Designing a nanobody against a DUF7352 domain-containing protein

A binder at this site must fit a surface of strands and loops where acidic, basic and nonpolar side chains lie close together. Each polar group it covers gives up water and needs a partner in return. The target is a DUF7352 domain-containing protein from a marine sediment metagenome, and the sequence shown may be one domain of it.

Target sequence: MKAVWKYPTKPDIFGHELPEGAQVVHFDMQHGEPTMWVLVDTDAPLDQRPFLVAGTGHELPVDARYIASCIDRELGLVWHLFEPLAGGH

Starting nanobody: QVQLQESGGGLEQAGDSLRLSCAASGLTFSSNLMGWFRQAPGKEREFVAYILIKRGITYYTNSVKGRFTISRDNAKNTVYLQMNSLKPEDTAVYYCARIKSFYDSSGTFDVAYWGQGTQVTVSS

Modelled complex:
């Protein structure tokens, strides 16, 4: 079964167990936190996926594929979501 | 049902080596994040090392870098912690863990399953 689930994000590298083949479909502020929404197959086995959130102008610690950006209009911040290419720690 | 069983703990002298094992069952091993944590008497449980099983990527707390090595054997569904150059401050109960989420910025983890623990004691 397909569904959209949401997961918290934090600056720098973080990770979650996600159903295999999961796709990030939205990244935006919710309840004052940058949050990612993920299209999942709810029956798929779990896979640990690393992600990276960086602010505008911040150096990326690893090579990563861009996913999306969101704006925190209350604080004037812009966040950028990436997936590390090499599992980057 | 997921089970994590640690083994290999014991009494060692400072400077010696010890290898811990964690046998995992009831889960798809190759897609997991596995780690070791430890708890010394009177202290909170602390992170030691993790491995992203599928990617083979490892990370260590600063106090064990260069001395400890985390590894896996996918055929045996087992994670290892090779502990070299042991110090008395490494004395703790060592726990295997399957980690659900991690956050580098805060150094925090959401652990899905814990093992029962294995005692490591290092005398000077």
């Amino acid at each position: 079964m397909k569904a959209v689930w949401k997961y918290p994000t934090k600056p720098d590298i973080f990770g979650h167990e996600l159903p295999e083949g999961a796709q990030v479909v939205h990244f935006d502020m919710q309840h004052g936190e940058p949050t990612m929404w993920v299209l999942v197959d709810t029956d798929a086995p779990l896979d640990q996926r690393p992600f990276l959130v960086a602010g505008t102008g911040h150096e990326l610690p690893v090579d990563a594929r861009y996913i999306a950006s969101c704006i925190d209009r209350e604080l004037g911040l812009v966040w950028h979501l990436f997936e590390p290419l090499a599992g980057g720690h | 049902q997921v089970q994590l069983q640690e083994s290999g703990g014991g009494l060692e002298q400072a400077g010696d080596s010890l290898r811990l094992s964690c046998a995992a069952s009831g889960l798809t091993f190759s897609s997991n994040l596995m780690g070791w944590f430890r708890q010394a008497p009177g202290k909170e449980r602390e992170f030691v090392a993790y491995i992203l099983i599928k990617r083979g990527i490892t990370y260590y707390t600063n106090s064990v870098k260069g001395r400890f090595t985390i590894s896996r054997d996918n055929a045996k569904n087992t994670v290892y912690l090779q502990m070299n150059s042991l110090k008395p401050e490494d004395t703790a109960v060592y726990y295997c863990a399957r980690i659900k989420s991690f956050y580098d910025s805060s150094g925090t983890f959401d652990v899905a399953y814990w093992g029962q623990g294995t005692q490591v004691t290092v005398s000077s």

Nothing here has been tested at the bench: all structures and effects on binding are a model's predictions. Residues are numbered sequentially along each chain, not by an antibody convention. Each step makes one change in the nanobody and is compared with the parent sequence, the best design up to that point.

Step 1. The change is glutamine in place of Asp104, a CDR3 residue that packs on the target's Ile13, pairs backbones with it and hydrogen-bonds to His89. It is predicted to strengthen binding greatly, and Gln104 enters the parent sequence. Glutamine keeps the Ile13 contacts, gives up His89 and packs on the target's Asp12. Removing a negative charge beside that aspartate probably relieves repulsion.

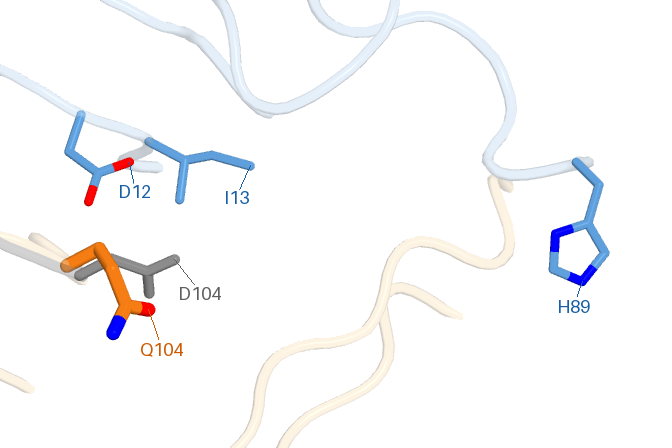
Glutamine (orange) in place of Asp104 (gray), with the target's Asp12, Ile13 and His89 (blue). In every panel, a dashed line is a polar contact in that particular model; some don't hold up in repeat predictions, and the text doesn't count them.

Step 2. Serine goes in place of Ile57, in CDR2, which only grazes the target's Ile13, Pro50, Pro84, Leu85 and Gly87. The variant scores below the parent sequence. Serine retains just a faint contact with Gly87, suggesting that even loose cover of this nonpolar patch is useful.

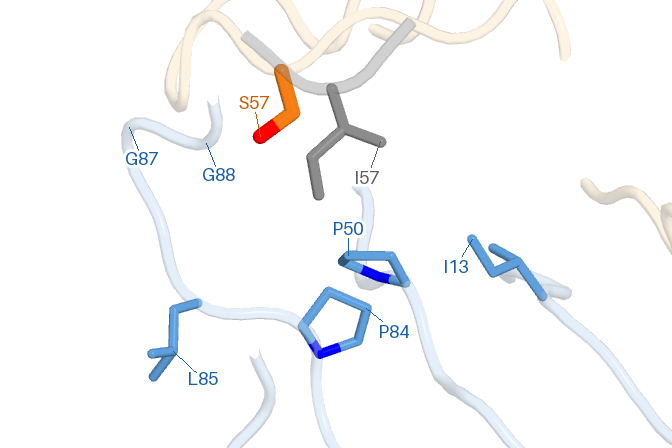
Serine in place of Ile57, with the target's Ile13, Pro50, Pro84 and Leu85.

Step 3. Arginine is put in place of Leu52, a CDR2 residue resting on the target's Gln48 and Pro50. This is expected to hurt badly. Arginine still reaches Pro50, but the binder's Arg55 loses its own packing there and its salt bridge to the target's Glu83. A long, charged neighbor may push it aside.

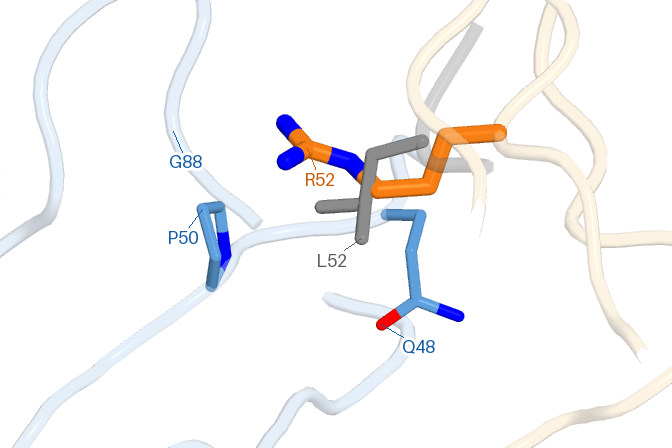
Arginine in place of Leu52, with the target's Gln48 and Pro50.

Step 4. Histidine stands in place of Arg98, which forms a salt bridge from CDR3 to the target's Glu17. The change is predicted to be neutral and is not kept. Histidine hydrogen-bonds to the same glutamate, so a full positive charge appears dispensable if a polar link survives.

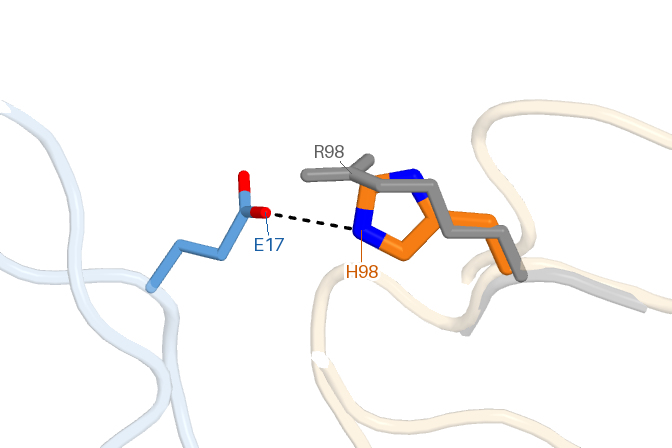
Histidine in place of Arg98, with the target's Glu17.

Step 5. The change is leucine in place of Phe102, a CDR3 residue that lies against the target's Ile13, Phe14 and Gly15 and makes a backbone hydrogen bond with Gly15. By the model, the variant is far less likely to bind. It cannot be placed reliably on the target, so its contacts are unknown. A branched side chain may be a poor substitute for a flat ring over glycine.

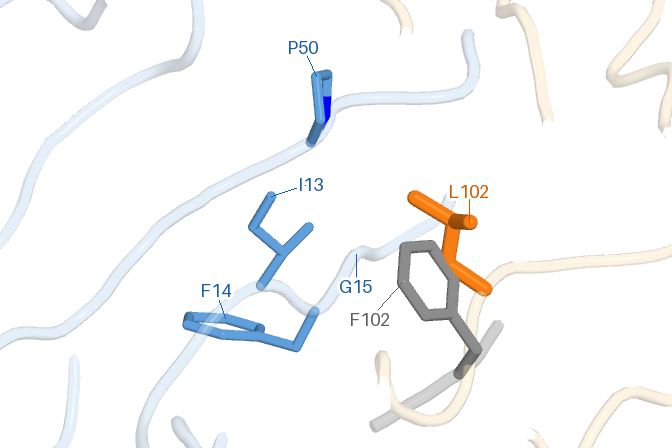
Leucine in place of Phe102, with the target's Ile13, Phe14 and Gly15.

Step 6. Isoleucine goes in place of Ser105, in CDR3, which hydrogen-bonds to the backbone of the target's Pro11. Binding is predicted to weaken. Isoleucine contacts the target's Asp12 instead, and bonds elsewhere rearrange, with the binder's Lys100 losing its backbone pairing to Glu17. A small hydroxyl side chain probably suits this loop better than a bulky hydrocarbon.

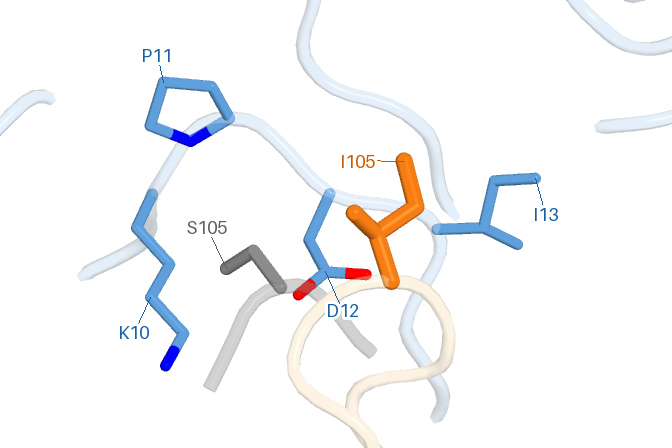
Isoleucine in place of Ser105, with the target's Pro11 and Asp12.

Step 7. Tryptophan is tried in place of Phe102, the ring on the target's Ile13, Phe14 and Gly15. The change is predicted to be strongly deleterious. Tryptophan preserves those contacts and adds Pro50, but the binder's Tyr103 loses its packing on Thr9 and its hydrogen bond to His16. Taken with leucine, this suggests that both ring shape and size matter.

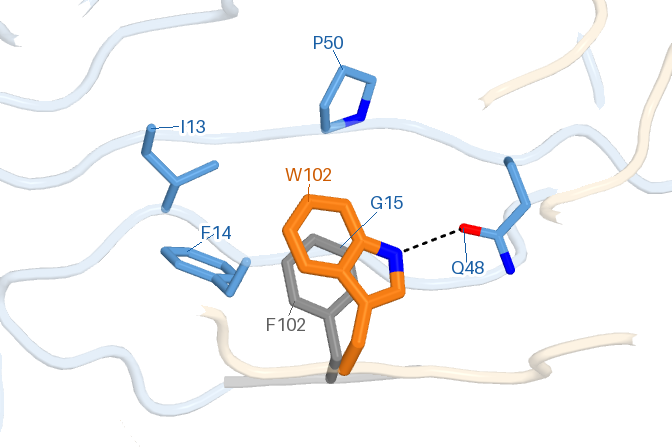
Tryptophan in place of Phe102, with the target's Ile13, Phe14, Gly15 and Pro50.

Step 8. Glutamate is put in place of Ile99, a CDR3 residue whose backbone hydrogen-bonds to the target's Gln48. The variant scores far below the parent sequence, and no dependable binding arrangement emerges. A backbone bond alone does not explain this; the isoleucine side chain may support the loop from within, where charge would be costly.

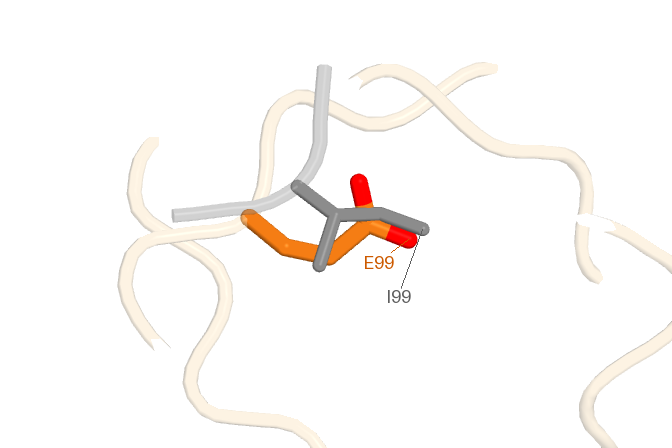
Glutamate in place of Ile99, with no target residue near enough to be drawn.

Step 9. The change is tyrosine in place of Lys54, the CDR2 partner in a salt bridge with the target's Asp47. It is expected to hurt severely. The modelled complex is too uncertain to read, but tyrosine cannot supply the charge pairing, and its ring may also fit poorly.

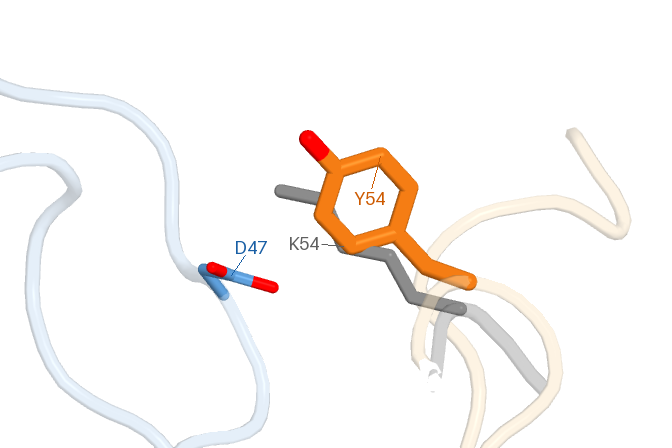
Tyrosine in place of Lys54, with the target's Asp47.

Step 10. Asparagine goes in place of Arg98, the residue paired with the target's Glu17. The model predicts much weaker binding. Asparagine makes no lasting contact with the target, and the binder's Tyr103 again loses its contact with Thr9 and its bond to His16. Since histidine is tolerated, the requirement seems to be a hydrogen-bond donor that reaches Glu17.

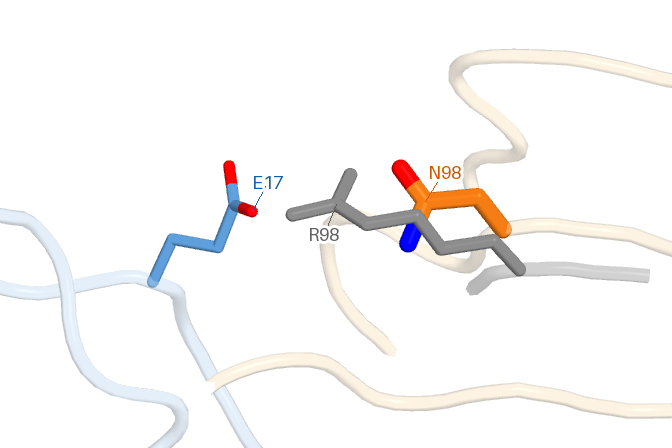
Asparagine in place of Arg98, with the target's Glu17.

Step 11. Leucine stands in place of Lys100, in CDR3, which packs on the target's Glu17 and bonds through its backbone to both Glu17 and Gln48. This variant is less likely to bind, by the model. Only the Gln48 bond remains. Lysine's flexible, positive side chain presumably sits more comfortably beside the glutamate and helps the backbones align.

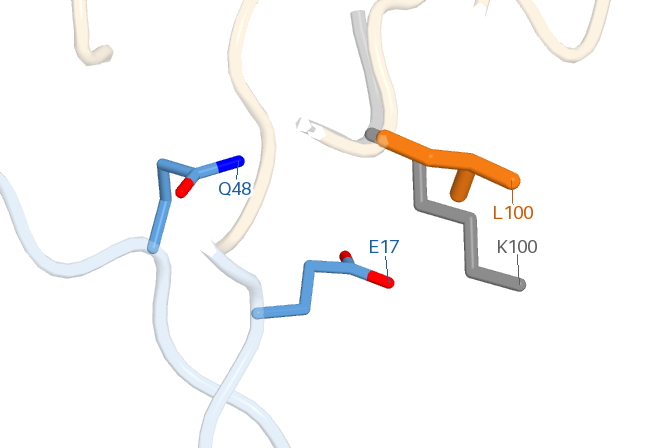
Leucine in place of Lys100, with the target's Glu17 and Gln48.

Step 12. Methionine is put in place of Arg55, in CDR2. The arginine packs on the target's Pro50, forms a salt bridge with Glu83 and bonds to the backbones of Pro84 and Gly87, but lies near the like-charged Arg49. The two designs score about equally, and arginine stays. Methionine packs on Pro50, Leu85 and Ala86; nonpolar contact and relief from repulsion may offset the lost polar bonds.

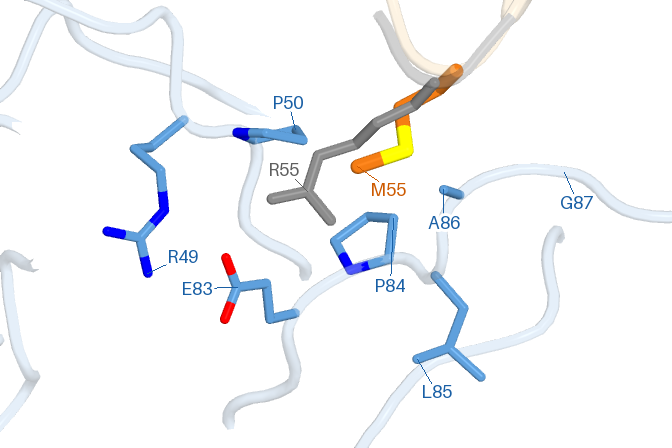
Methionine in place of Arg55, with the target's Arg49, Pro50, Glu83, Leu85 and Ala86.

Step 13. The change is glutamine in place of Tyr103, a CDR3 residue that packs on the target's Thr9, Lys10, Phe14 and His16 and hydrogen-bonds to His16 and the Pro8 backbone. It is predicted to weaken binding sharply. Glutamine touches Phe14 and bonds to the Pro11 backbone, but apparently cannot fill the space the ring occupies.

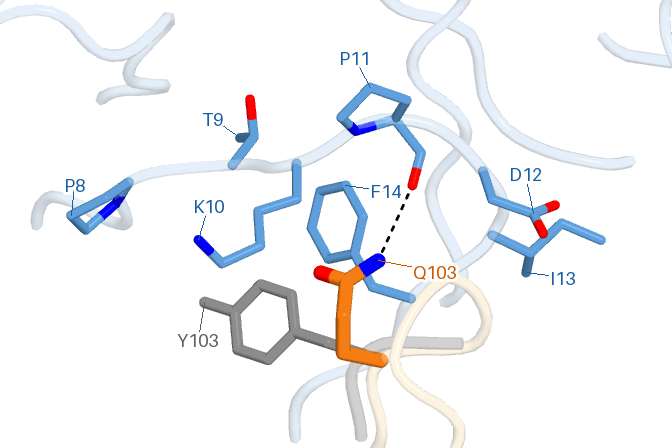
Glutamine in place of Tyr103, with the target's Pro8, Thr9, Lys10, Pro11 and Phe14.

Step 14. Serine goes in place of Asn32, in CDR1, which brushes the target's Glu17 and Gln48. The change is expected to help, and Ser32 joins Gln104 in the parent sequence. Serine hardly meets Gln48, but the binder's adjacent Ser31 now packs on Asp47. The smaller residue may let CDR1 settle closer.

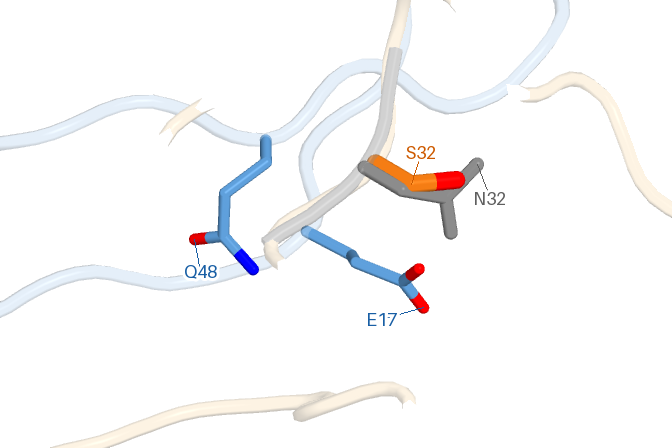
Serine in place of Asn32, with the target's Glu17 and Gln48.

Step 15. Arginine is tried in place of Ser31, which packs on the target's Asp47 and hydrogen-bonds to the backbones of Leu46 and Gln48. The result scores below the parent sequence. Arginine gains salt bridges to the target's Glu20 and Asp47 but loses the Leu46 bond. Those charge pairs may not repay the cost of ordering a long side chain and losing serine's close fit.

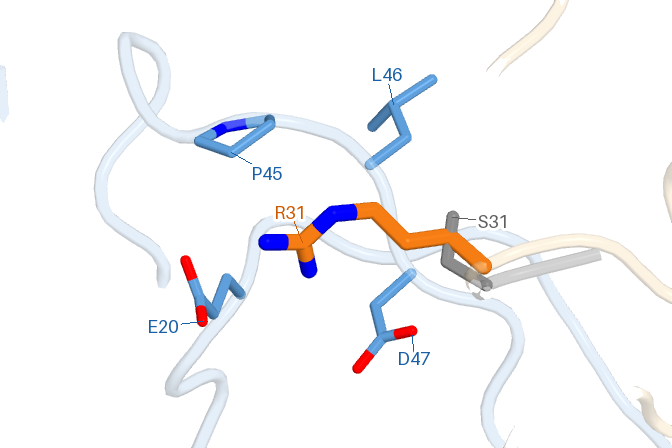
Arginine in place of Ser31, with the target's Glu20, Leu46 and Asp47.

Step 16. Alanine is put in place of Leu33, a CDR1 residue packed against the target's Gln48. The change is predicted to be beneficial, and Ala33 is carried forward with Ser32 and Gln104. Alanine packs on the same glutamine, so the contacts do not account for the gain; reduced crowding is one possibility.

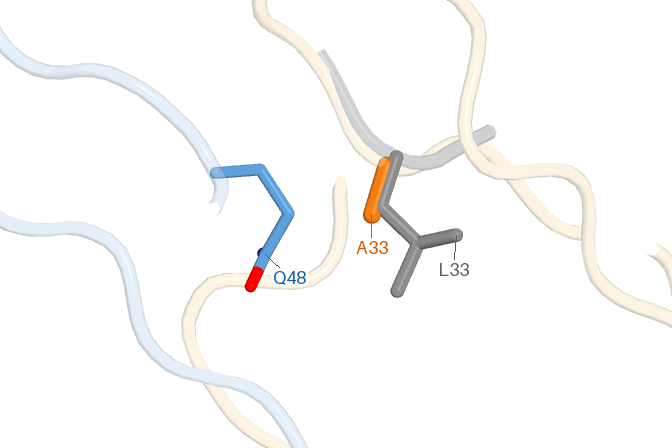
Alanine in place of Leu33, with the target's Gln48.

Step 17. Glycine stands in place of Ala33, whose methyl group is its whole side chain at this contact with the target's Gln48. The change is expected to hurt. Glycine scarcely reaches Gln48, and the binder's Lys100 loses its backbone bond to that residue. A methyl group seems enough to support the contact without crowding it, whereas glycine may leave a gap and loosen the backbone.

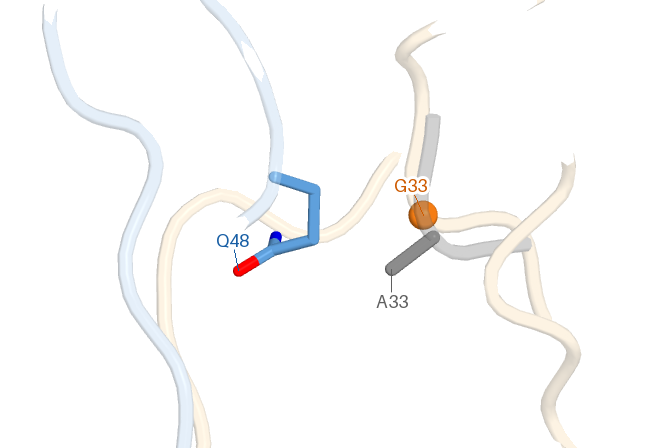
Glycine in place of Ala33, with the target's Gln48.

Step 18. The change is methionine in place of Tyr103, which now packs on the target's Pro8, Thr9, Lys10, Phe14 and His16 and hydrogen-bonds to Pro8 and His16. Predicted binding is much weaker. Methionine packs only on Phe14. As neither it nor glutamine substitutes well, the position probably needs tyrosine's combination of a broad ring and a hydroxyl.

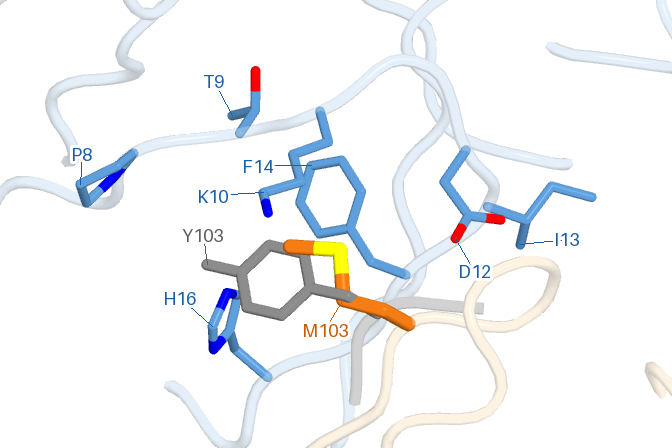
Methionine in place of Tyr103, with the target's Pro8, Thr9, Lys10, Phe14 and His16.

The best design is the one from step 16, carrying Ser32, Ala33 and Gln104. It scores far above the starting nanobody, and its interface is predicted with confidence.

Final nanobody: QVQLQESGGGLEQAGDSLRLSCAASGLTFSSSAMGWFRQAPGKEREFVAYILIKRGITYYTNSVKGRFTISRDNAKNTVYLQMNSLKPEDTAVYYCARIKSFYQSSGTFDVAYWGQGTQVTVSS

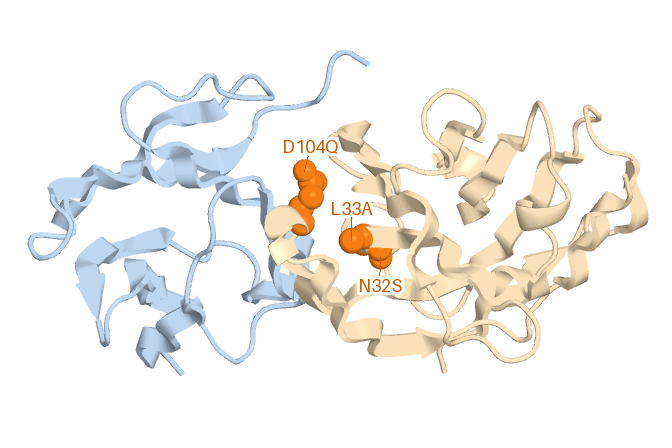
The final complex, with the target pale blue, the binder pale orange and the side chains that differ from the start as orange spheres.

The predictions favor a CDR3 that pairs its backbone with the target's Ile13, Gly15 and Glu17 and presents phenylalanine at 102 and tyrosine at 103. Around this core they prefer isoleucine at 99, lysine at 100, uncharged glutamine at 104 and serine at 105. Position 98 appears to need a donor that reaches the target's Glu17, either arginine or histidine.

Along the target's Leu46 to Pro50, the predictions favor small CDR1 residues: serine at 31 and 32, and alanine at 33. In CDR2 they favor lysine at 54 for the target's Asp47 and nonpolar side chains at 52 and 57, while 55 accepts arginine or methionine. They argue against replacing either CDR3 ring with the side chains tried, putting acid at 99 or 104, adding arginine at 31 or 52, and trimming 33 to glycine.